# Fitting a helical minibinder to a charged, loop-rich site

This site on a bacterial DUF5615 domain-containing protein poses a problem of mixed chemistry. Built largely from loops, it places acidic and basic side chains among nonpolar ones. A binder must cover the nonpolar surface while supplying partners for the polar groups it strips of water.

Target sequence: MRLLIDECLPQRVKFLFAEAGHDCQTVREAGLSGKENGELLAAADNKFDVLLTIDNNIRHQQSLAGRKIAILIIRPLSSDLEDIRPHVPEALRALRTIQPGQFVEVGIVP

Starting minibinder, 68 residues: SSMAEREEILRRLRIMKSIAMREKGALDDIYDYLAAKGASPEVLRRVESIISVYISMILALRQLINAV

Folding the sequences together gives this model.
């Protein structure tokens, strides 16, 4: 899948998903730096299949109605790469079934 | 507060977030440079810790912008 890596993720997260065969770009690499979440989704729609993020607030602030891009939210203990890494297997499993316009959440559940 | 005051606060918060994103990007570049030069795992871990602080700040600013 074409994955867009949110600015709220360590850049090196992309390599963990690229190893599994996904086409990964960071928001910086895609030329989309500094956009608000709504603007980011509008610009990324039809160019990427999934936005990968740890910003759990995005599901409450944004609607994906009419969009093809999906959002995969990782809920790690912290933003540290080593706290994200353990959730990558679950995230990869979620990517096999994620549908257009869907919010999917993986990781630490309250 | 008035609509105009709210919009000015939002503008300032968005600028602060933009700066934090730029600094995080610079740290990503520093990490790549140090890794390519064979920096120790400890040095690279320290850079990652600083990146994590900036990510936390960006997330906090996103939340604040949405609350204002």
């Amino acid at each position: 899948m074409r994955l867009l890596i949110d600015e709220c993720l360590p850049q090196r997260v992309k390599f963990l998903f690229a190893e599994a065969g996904h086409d990964c770009q960071t928001v910086r690499e895609a030329g989309l730096s500094g956009k608000e979440n709504g603007e980011l989704l509008a610009a990324a729609d039809n160019k990427f299949d999934v936005l990968l993020t740890i910003d759990n607030n995005i599901r409450h602030q944004q609607s994906l109605a009419g969009r093809k891009i999906a959002i995969l939210i990782i809920r790690p203990l912290s933003s540290d790469l080593e706290d994200i890494r353990p959730h990558v297997p679950e995230a990869l499993r979620a990517l096999r079934t994620i549908q257009p316009g869907q919010f999917v959440e993986v990781g630490i559940v309250p | 507060s008035s609509m105009a005051e709210r919009e000015e606060i939002l503008r300032r918060l968005r600028i602060m977030k933009s700066i934090a994103m730029r600094e995080k990007g610079a740290l990503d570049d520093i990490y790549d440079y140090l890794a390519a030069k064979g920096a120790s795992p400890e040095v690279l871990r320290r850079v990652e810790s600083i990146i994590s602080v900036y990510i936390s700040m960006i997330l906090a600013l996103r939340q604040l912008i949405n609350a204002v």

All structures and binding effects here come from calculation, and only experiments could confirm them. Each design is compared with its parent, the best design so far. Residues belong to the binder unless identified as the target's.

## Helix 1 and the target's Gln11

Asp28Leu is predicted to weaken binding greatly. In the parent, Asp28 on helix 1 rests against target Gln11, but with leucine the binder has no reliable placement. This suggests that the position needs a polar side chain.

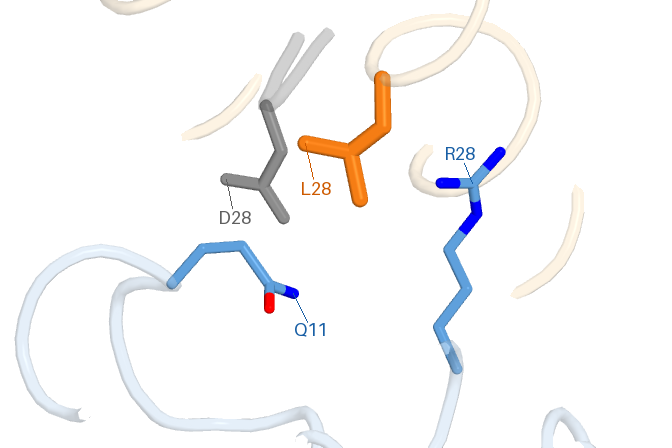
Asp28Leu beside target Gln11 and Arg28, with the old side chain gray, the new one orange and target residues blue. In every panel, a dashed line is a polar contact in that particular model; the discussion ignores those that don't recur across predictions.

Lys24Arg, Ala26Gly and Glu48Lys together rank lower. Lys24 normally donates a hydrogen bond to the backbone of target Leu9, while the other two positions have little or no contact. The new arrangement is uncertain, but arginine may fit that backbone poorly, and glycine may loosen the helix.

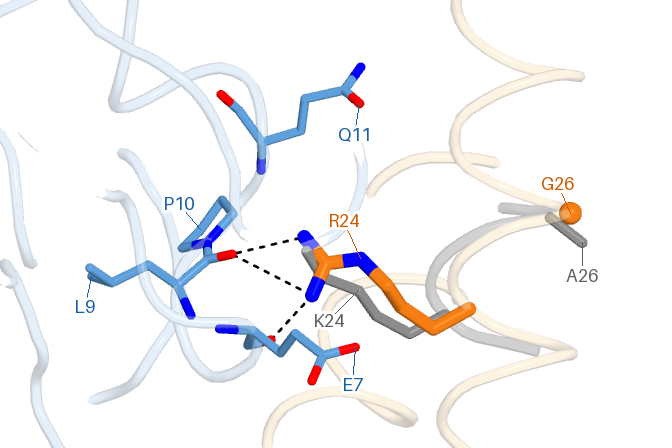
Lys24Arg and Ala26Gly with target Glu7, Leu9, Pro10 and Gln11.

Arg14Lys, Asp28Arg, Asp32Ala and Ile55Val are strongly disfavored by the calculation. Alanine cannot keep Asp32's hydrogen bond to target Gln11, and position 28 reverses charge. On helix 2, valine shortens a side chain that covers target Cys8, Leu9, Pro10 and Ser79. No dependable complex emerges, and any of these changes could be responsible.

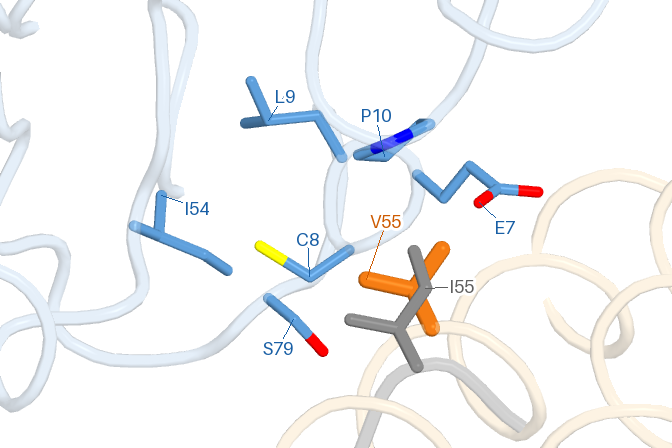
Ile55Val with target Cys8, Leu9, Pro10 and Ser79.

## Helix 2 and the target's Cys8 loop

Ala26Met, Glu48Gln, Leu59Lys and Asn66Ser leave the ranking about the same, so the parent stays. Leu59 lies against target Cys8, Ile54 and Asp55, whereas lysine keeps only Cys8. The other mutated positions remain marginal. Ser52 loses a hydrogen bond to target Ser79, but Asp28 gains one to the target's Gln11 backbone and Asp32 pairs with target Arg12, perhaps offsetting the losses.

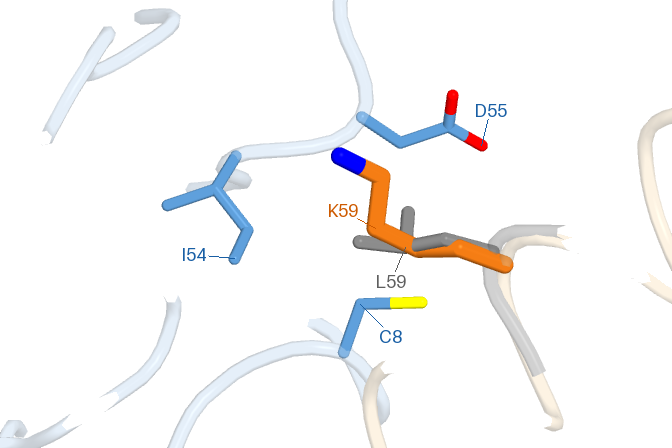
Leu59Lys with target Cys8, Ile54 and Asp55.

With Met21His, Gly25Asp, Tyr31Leu and Leu59Thr, the modelled interaction gets weaker. In the parent, Met21 meets target Glu7, the Gly25 backbone hydrogen-bonds to target Arg28, and Tyr31 leans on target Arg12. Smaller residues at 31 and 59 may cover less surface, although the new geometry is too uncertain to tell.

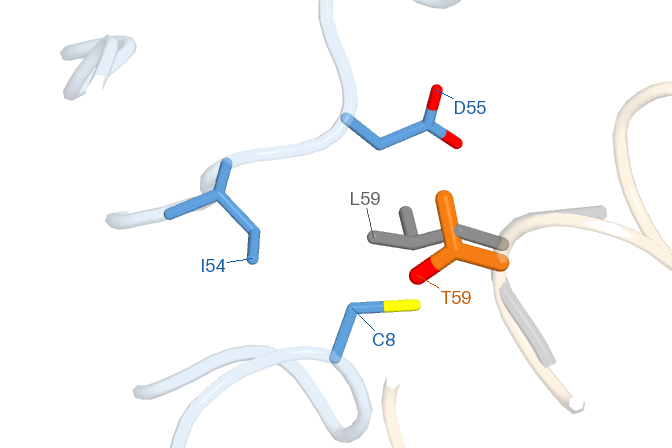
Leu59Thr with target Cys8, Ile54 and Asp55.

Lys24Ile, Tyr31Glu, Ile55Glu and Leu59Ile rank far lower, with no trustworthy placement. Isoleucine lacks the amino group with which Lys24 holds the target backbone. Glutamate at 55 would bring charge into a largely nonpolar patch, probably at a high cost in lost hydration.

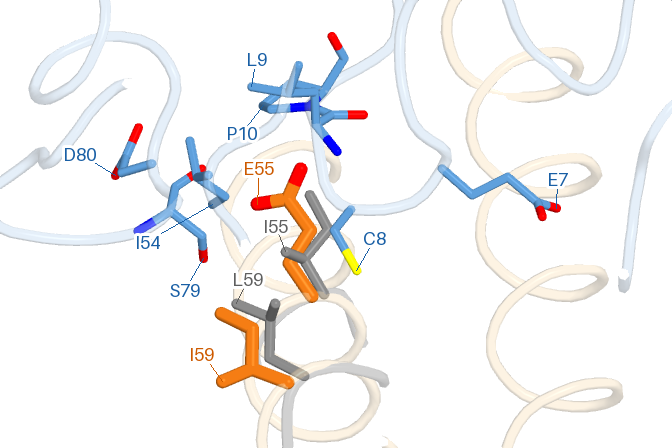
Ile55Glu and Leu59Ile laid onto the parent's pose, with target Cys8, Leu9, Pro10 and Ile54.

Asp29Gln, Arg62Trp and Asn66His are predicted to weaken binding. Asp29 forms a salt bridge with target Arg28, and Arg62 with target Asp6 and Asp55, while Asn66 is peripheral. The new complex is poorly defined, but removing both charges plausibly explains the decline.

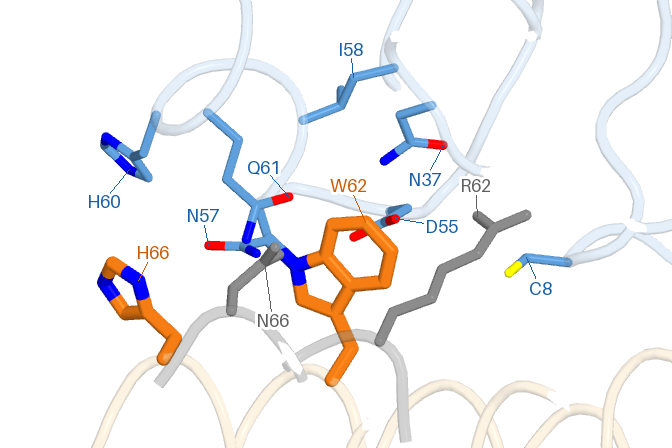
Arg62Trp and Asn66His with target Cys8, Asp55, Asn57 and Gln61.

## Charged side chains along helix 1

Asp28Glu is predicted to strengthen binding, and this design becomes the parent. Glutamate keeps the contact with target Gln11 and adds a hydrogen bond to its backbone, although Arg62 stops touching target Cys8. The extra methylene probably helps the carboxylate reach its partner, a bond that leucine's side chain cannot make.

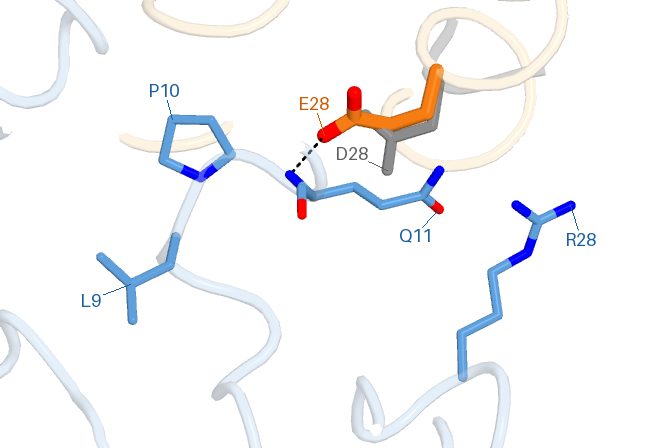
Asp28Glu with target Leu9, Pro10, Gln11 and Arg28.

The calculation strongly disfavors Lys24Leu, Tyr31Val, Ile55Ala and Leu59Val. In this parent, Lys24 hydrogen-bonds to the backbone of target Glu7 and Leu9, and Tyr31 to target Arg12. The replacements cannot make those bonds, and both nonpolar side chains on helix 2 shrink, which may explain why no clear binding mode appears.

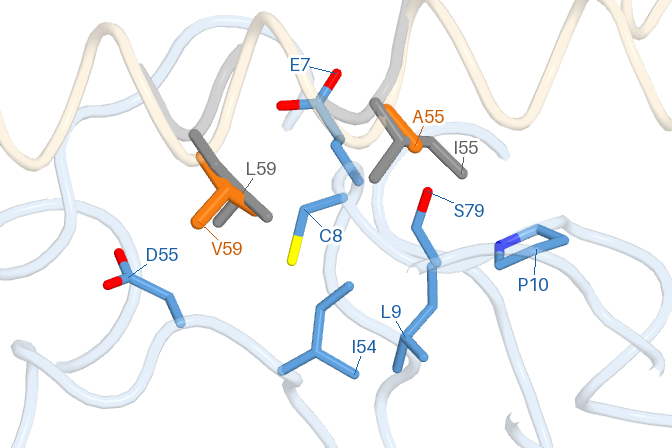
Ile55Ala and Leu59Val with target Cys8, Leu9, Pro10 and Ile54.

Arg14Lys leaves predicted binding essentially unchanged and is not kept. Arginine both lies against target Glu36 and forms a salt bridge with it, while lysine retains only the packing. That bridge seems dispensable, perhaps because Lys17 also pairs with this glutamate.

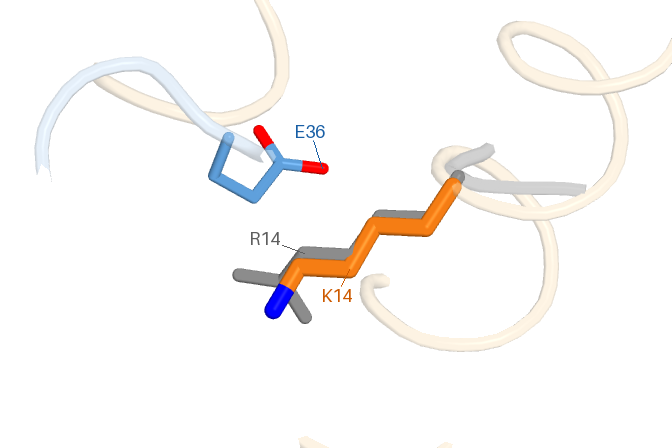
Arg14Lys beside target Glu36.

## Ile55 and its surroundings

With Lys17Pro, Asp29Glu, Ser52Leu and Ile55Leu, the modelled interaction gets much weaker and its geometry becomes doubtful. Proline removes Lys17's charge and probably distorts helix 1. Ser52 hydrogen-bonds to target Ser79 and the Asp80 backbone, and leucine lacks its hydroxyl. Amid such changes, the milder swaps at 29 and 55 cannot be judged.

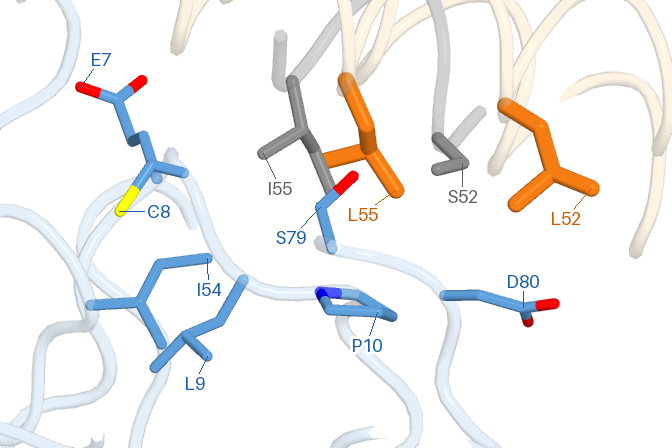
Ile55Leu and Ser52Leu with target Cys8, Pro10, Ser79 and Asp80.

Asp29Leu, Tyr31His, Ile58Met and Leu59Lys rank far below the parent, without a dependable structure. Leucine cannot form Asp29's salt bridge to target Arg28, and histidine may not replace tyrosine against target Arg12. Ile58 only grazes target Glu7 in this parent. Since an earlier combination tolerates Leu59Lys, suspicion falls more on its companions.

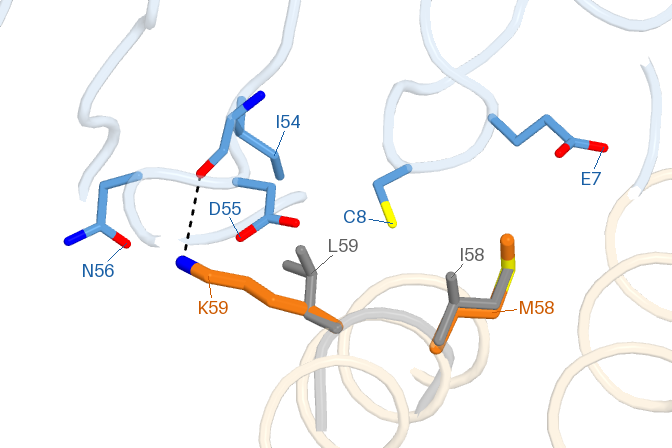
Leu59Lys and Ile58Met with target Glu7, Cys8, Ile54 and Asp55.

Lys24Ile, Glu48Arg, Ile55Gln and Asn66Tyr are predicted to weaken binding sharply. Positions 48 and 66 hardly reach the target, so the likelier causes are the loss of Lys24's hydrogen bonds and a polar amide in place of Ile55. The modelled complex is too unreliable to confirm either.

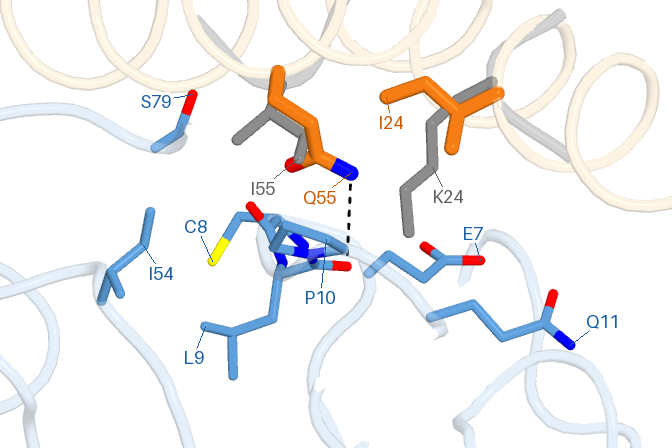
Ile55Gln and Lys24Ile with target Glu7, Cys8, Leu9 and Pro10.

## Around the target's Arg12, Ser79 and Arg28

Tyr31Lys, Glu48Leu and Ser56Gly are disfavored by the calculation. Lys31 still touches target Arg12, but loses tyrosine's hydrogen bond and brings like charges together. Position 48 stays marginal, while 56 loses its faint contact with target Ser79. Ser52's backbone hydrogen bond to that serine also disappears, possibly because glycine loosens helix 2.

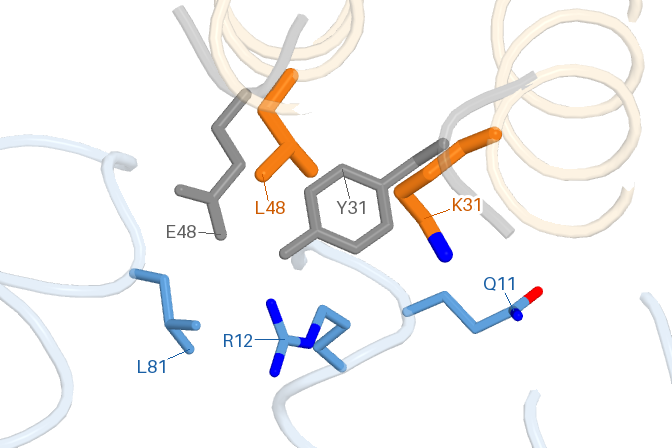
Tyr31Lys and Glu48Leu with target Gln11, Arg12 and Leu81.

Asp32Glu, Ser52Asn and Ala67Gln rank higher and join Glu28 in the parent. Position 32 trades a hydrogen bond to target Gln11 for a salt bridge with target Arg12. Asn52 keeps a hydrogen bond to target Ser79, though not serine's other bonds, and Gln67 makes no lasting contact. Elsewhere, Gln63 gains a hydrogen bond to target Asn57. The new charge pair is a plausible contributor, but it is not tested alone.

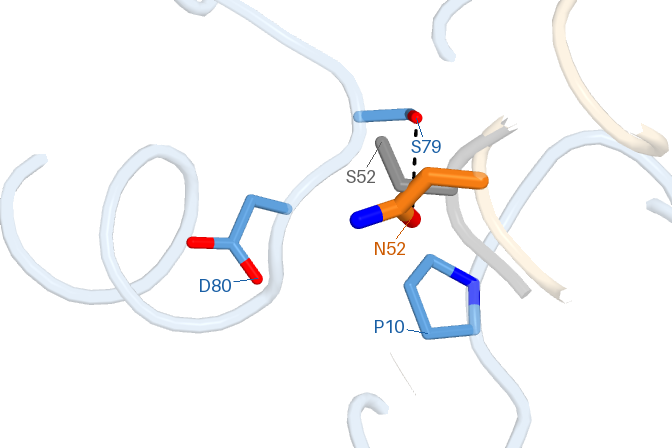
Ser52Asn with target Pro10, Ser79 and Asp80.

Met21Ile, Gly25Asn, Ser49Asp and Gln63Phe are favored by the calculation and carried forward. Ile21 preserves the contact with target Glu7. Asn25 keeps the backbone hydrogen bond to target Arg28 and now also rests against it, while Asn52 gains a hydrogen bond to target Asp80. Asp49 has no stable contact, Phe63 gives up the bond to target Asn57, and Arg14 loses its packing with target Glu36. The gains apparently outweigh the losses, though no single mutation can be credited.

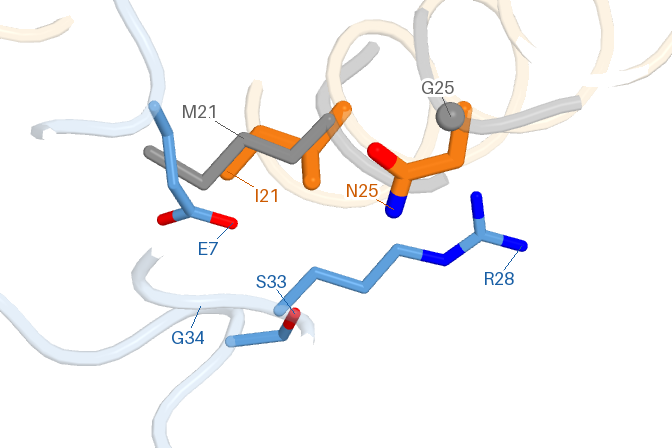
Met21Ile and Gly25Asn with target Glu7, Arg28, Ser33 and Gly34.

## The interface as a whole

The best design ranks far above the start and carries Met21Ile, Gly25Asn, Asp28Glu, Asp32Glu, Ser49Asp, Ser52Asn, Gln63Phe and Ala67Gln.

Final sequence: SSMAEREEILRRLRIMKSIAIREKNALEDIYEYLAAKGASPEVLRRVEDIINVYISMILALRFLINQV

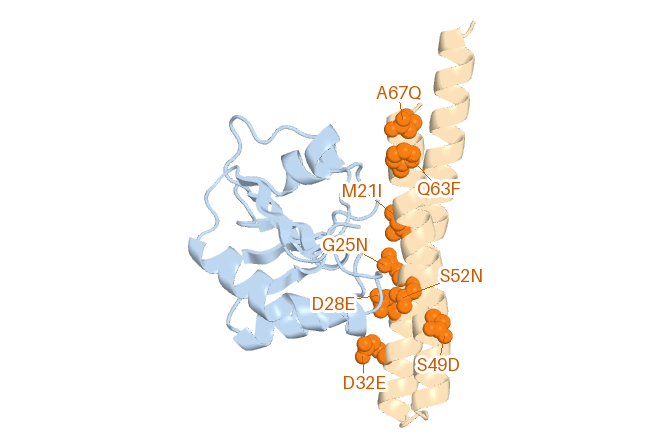
The final complex, with the target pale blue, the binder pale orange and side chains that differ from the start as orange spheres.

The predictions favor a small nonpolar center surrounded by matched polar groups. Ile55 and Leu59 cover the surface around target Cys8, and Lys24 donates hydrogen bonds to the adjoining target backbone. Glutamate at 28, reaching the backbone of target Gln11, is the only gain shown by a lone mutation. Tyr31 and Glu32 engage target Arg12, while Asn25 and Asp29 engage target Arg28. The target's acids are met by bases: Glu36 by binder Arg14 and Lys17, Asp80 by binder Arg45, and Asp6 and Asp55 by binder Arg62. Position 52 suits a compact hydrogen-bonding side chain facing target Ser79 and Asp80.

The clearest thing to avoid is leucine at 28. With less certainty, because the evidence comes from combined mutations, the predictions also disfavor replacing Lys24 or Tyr31, making Ile55 smaller or polar, removing the charges at 29 and 62, and introducing proline or glycine into the helices.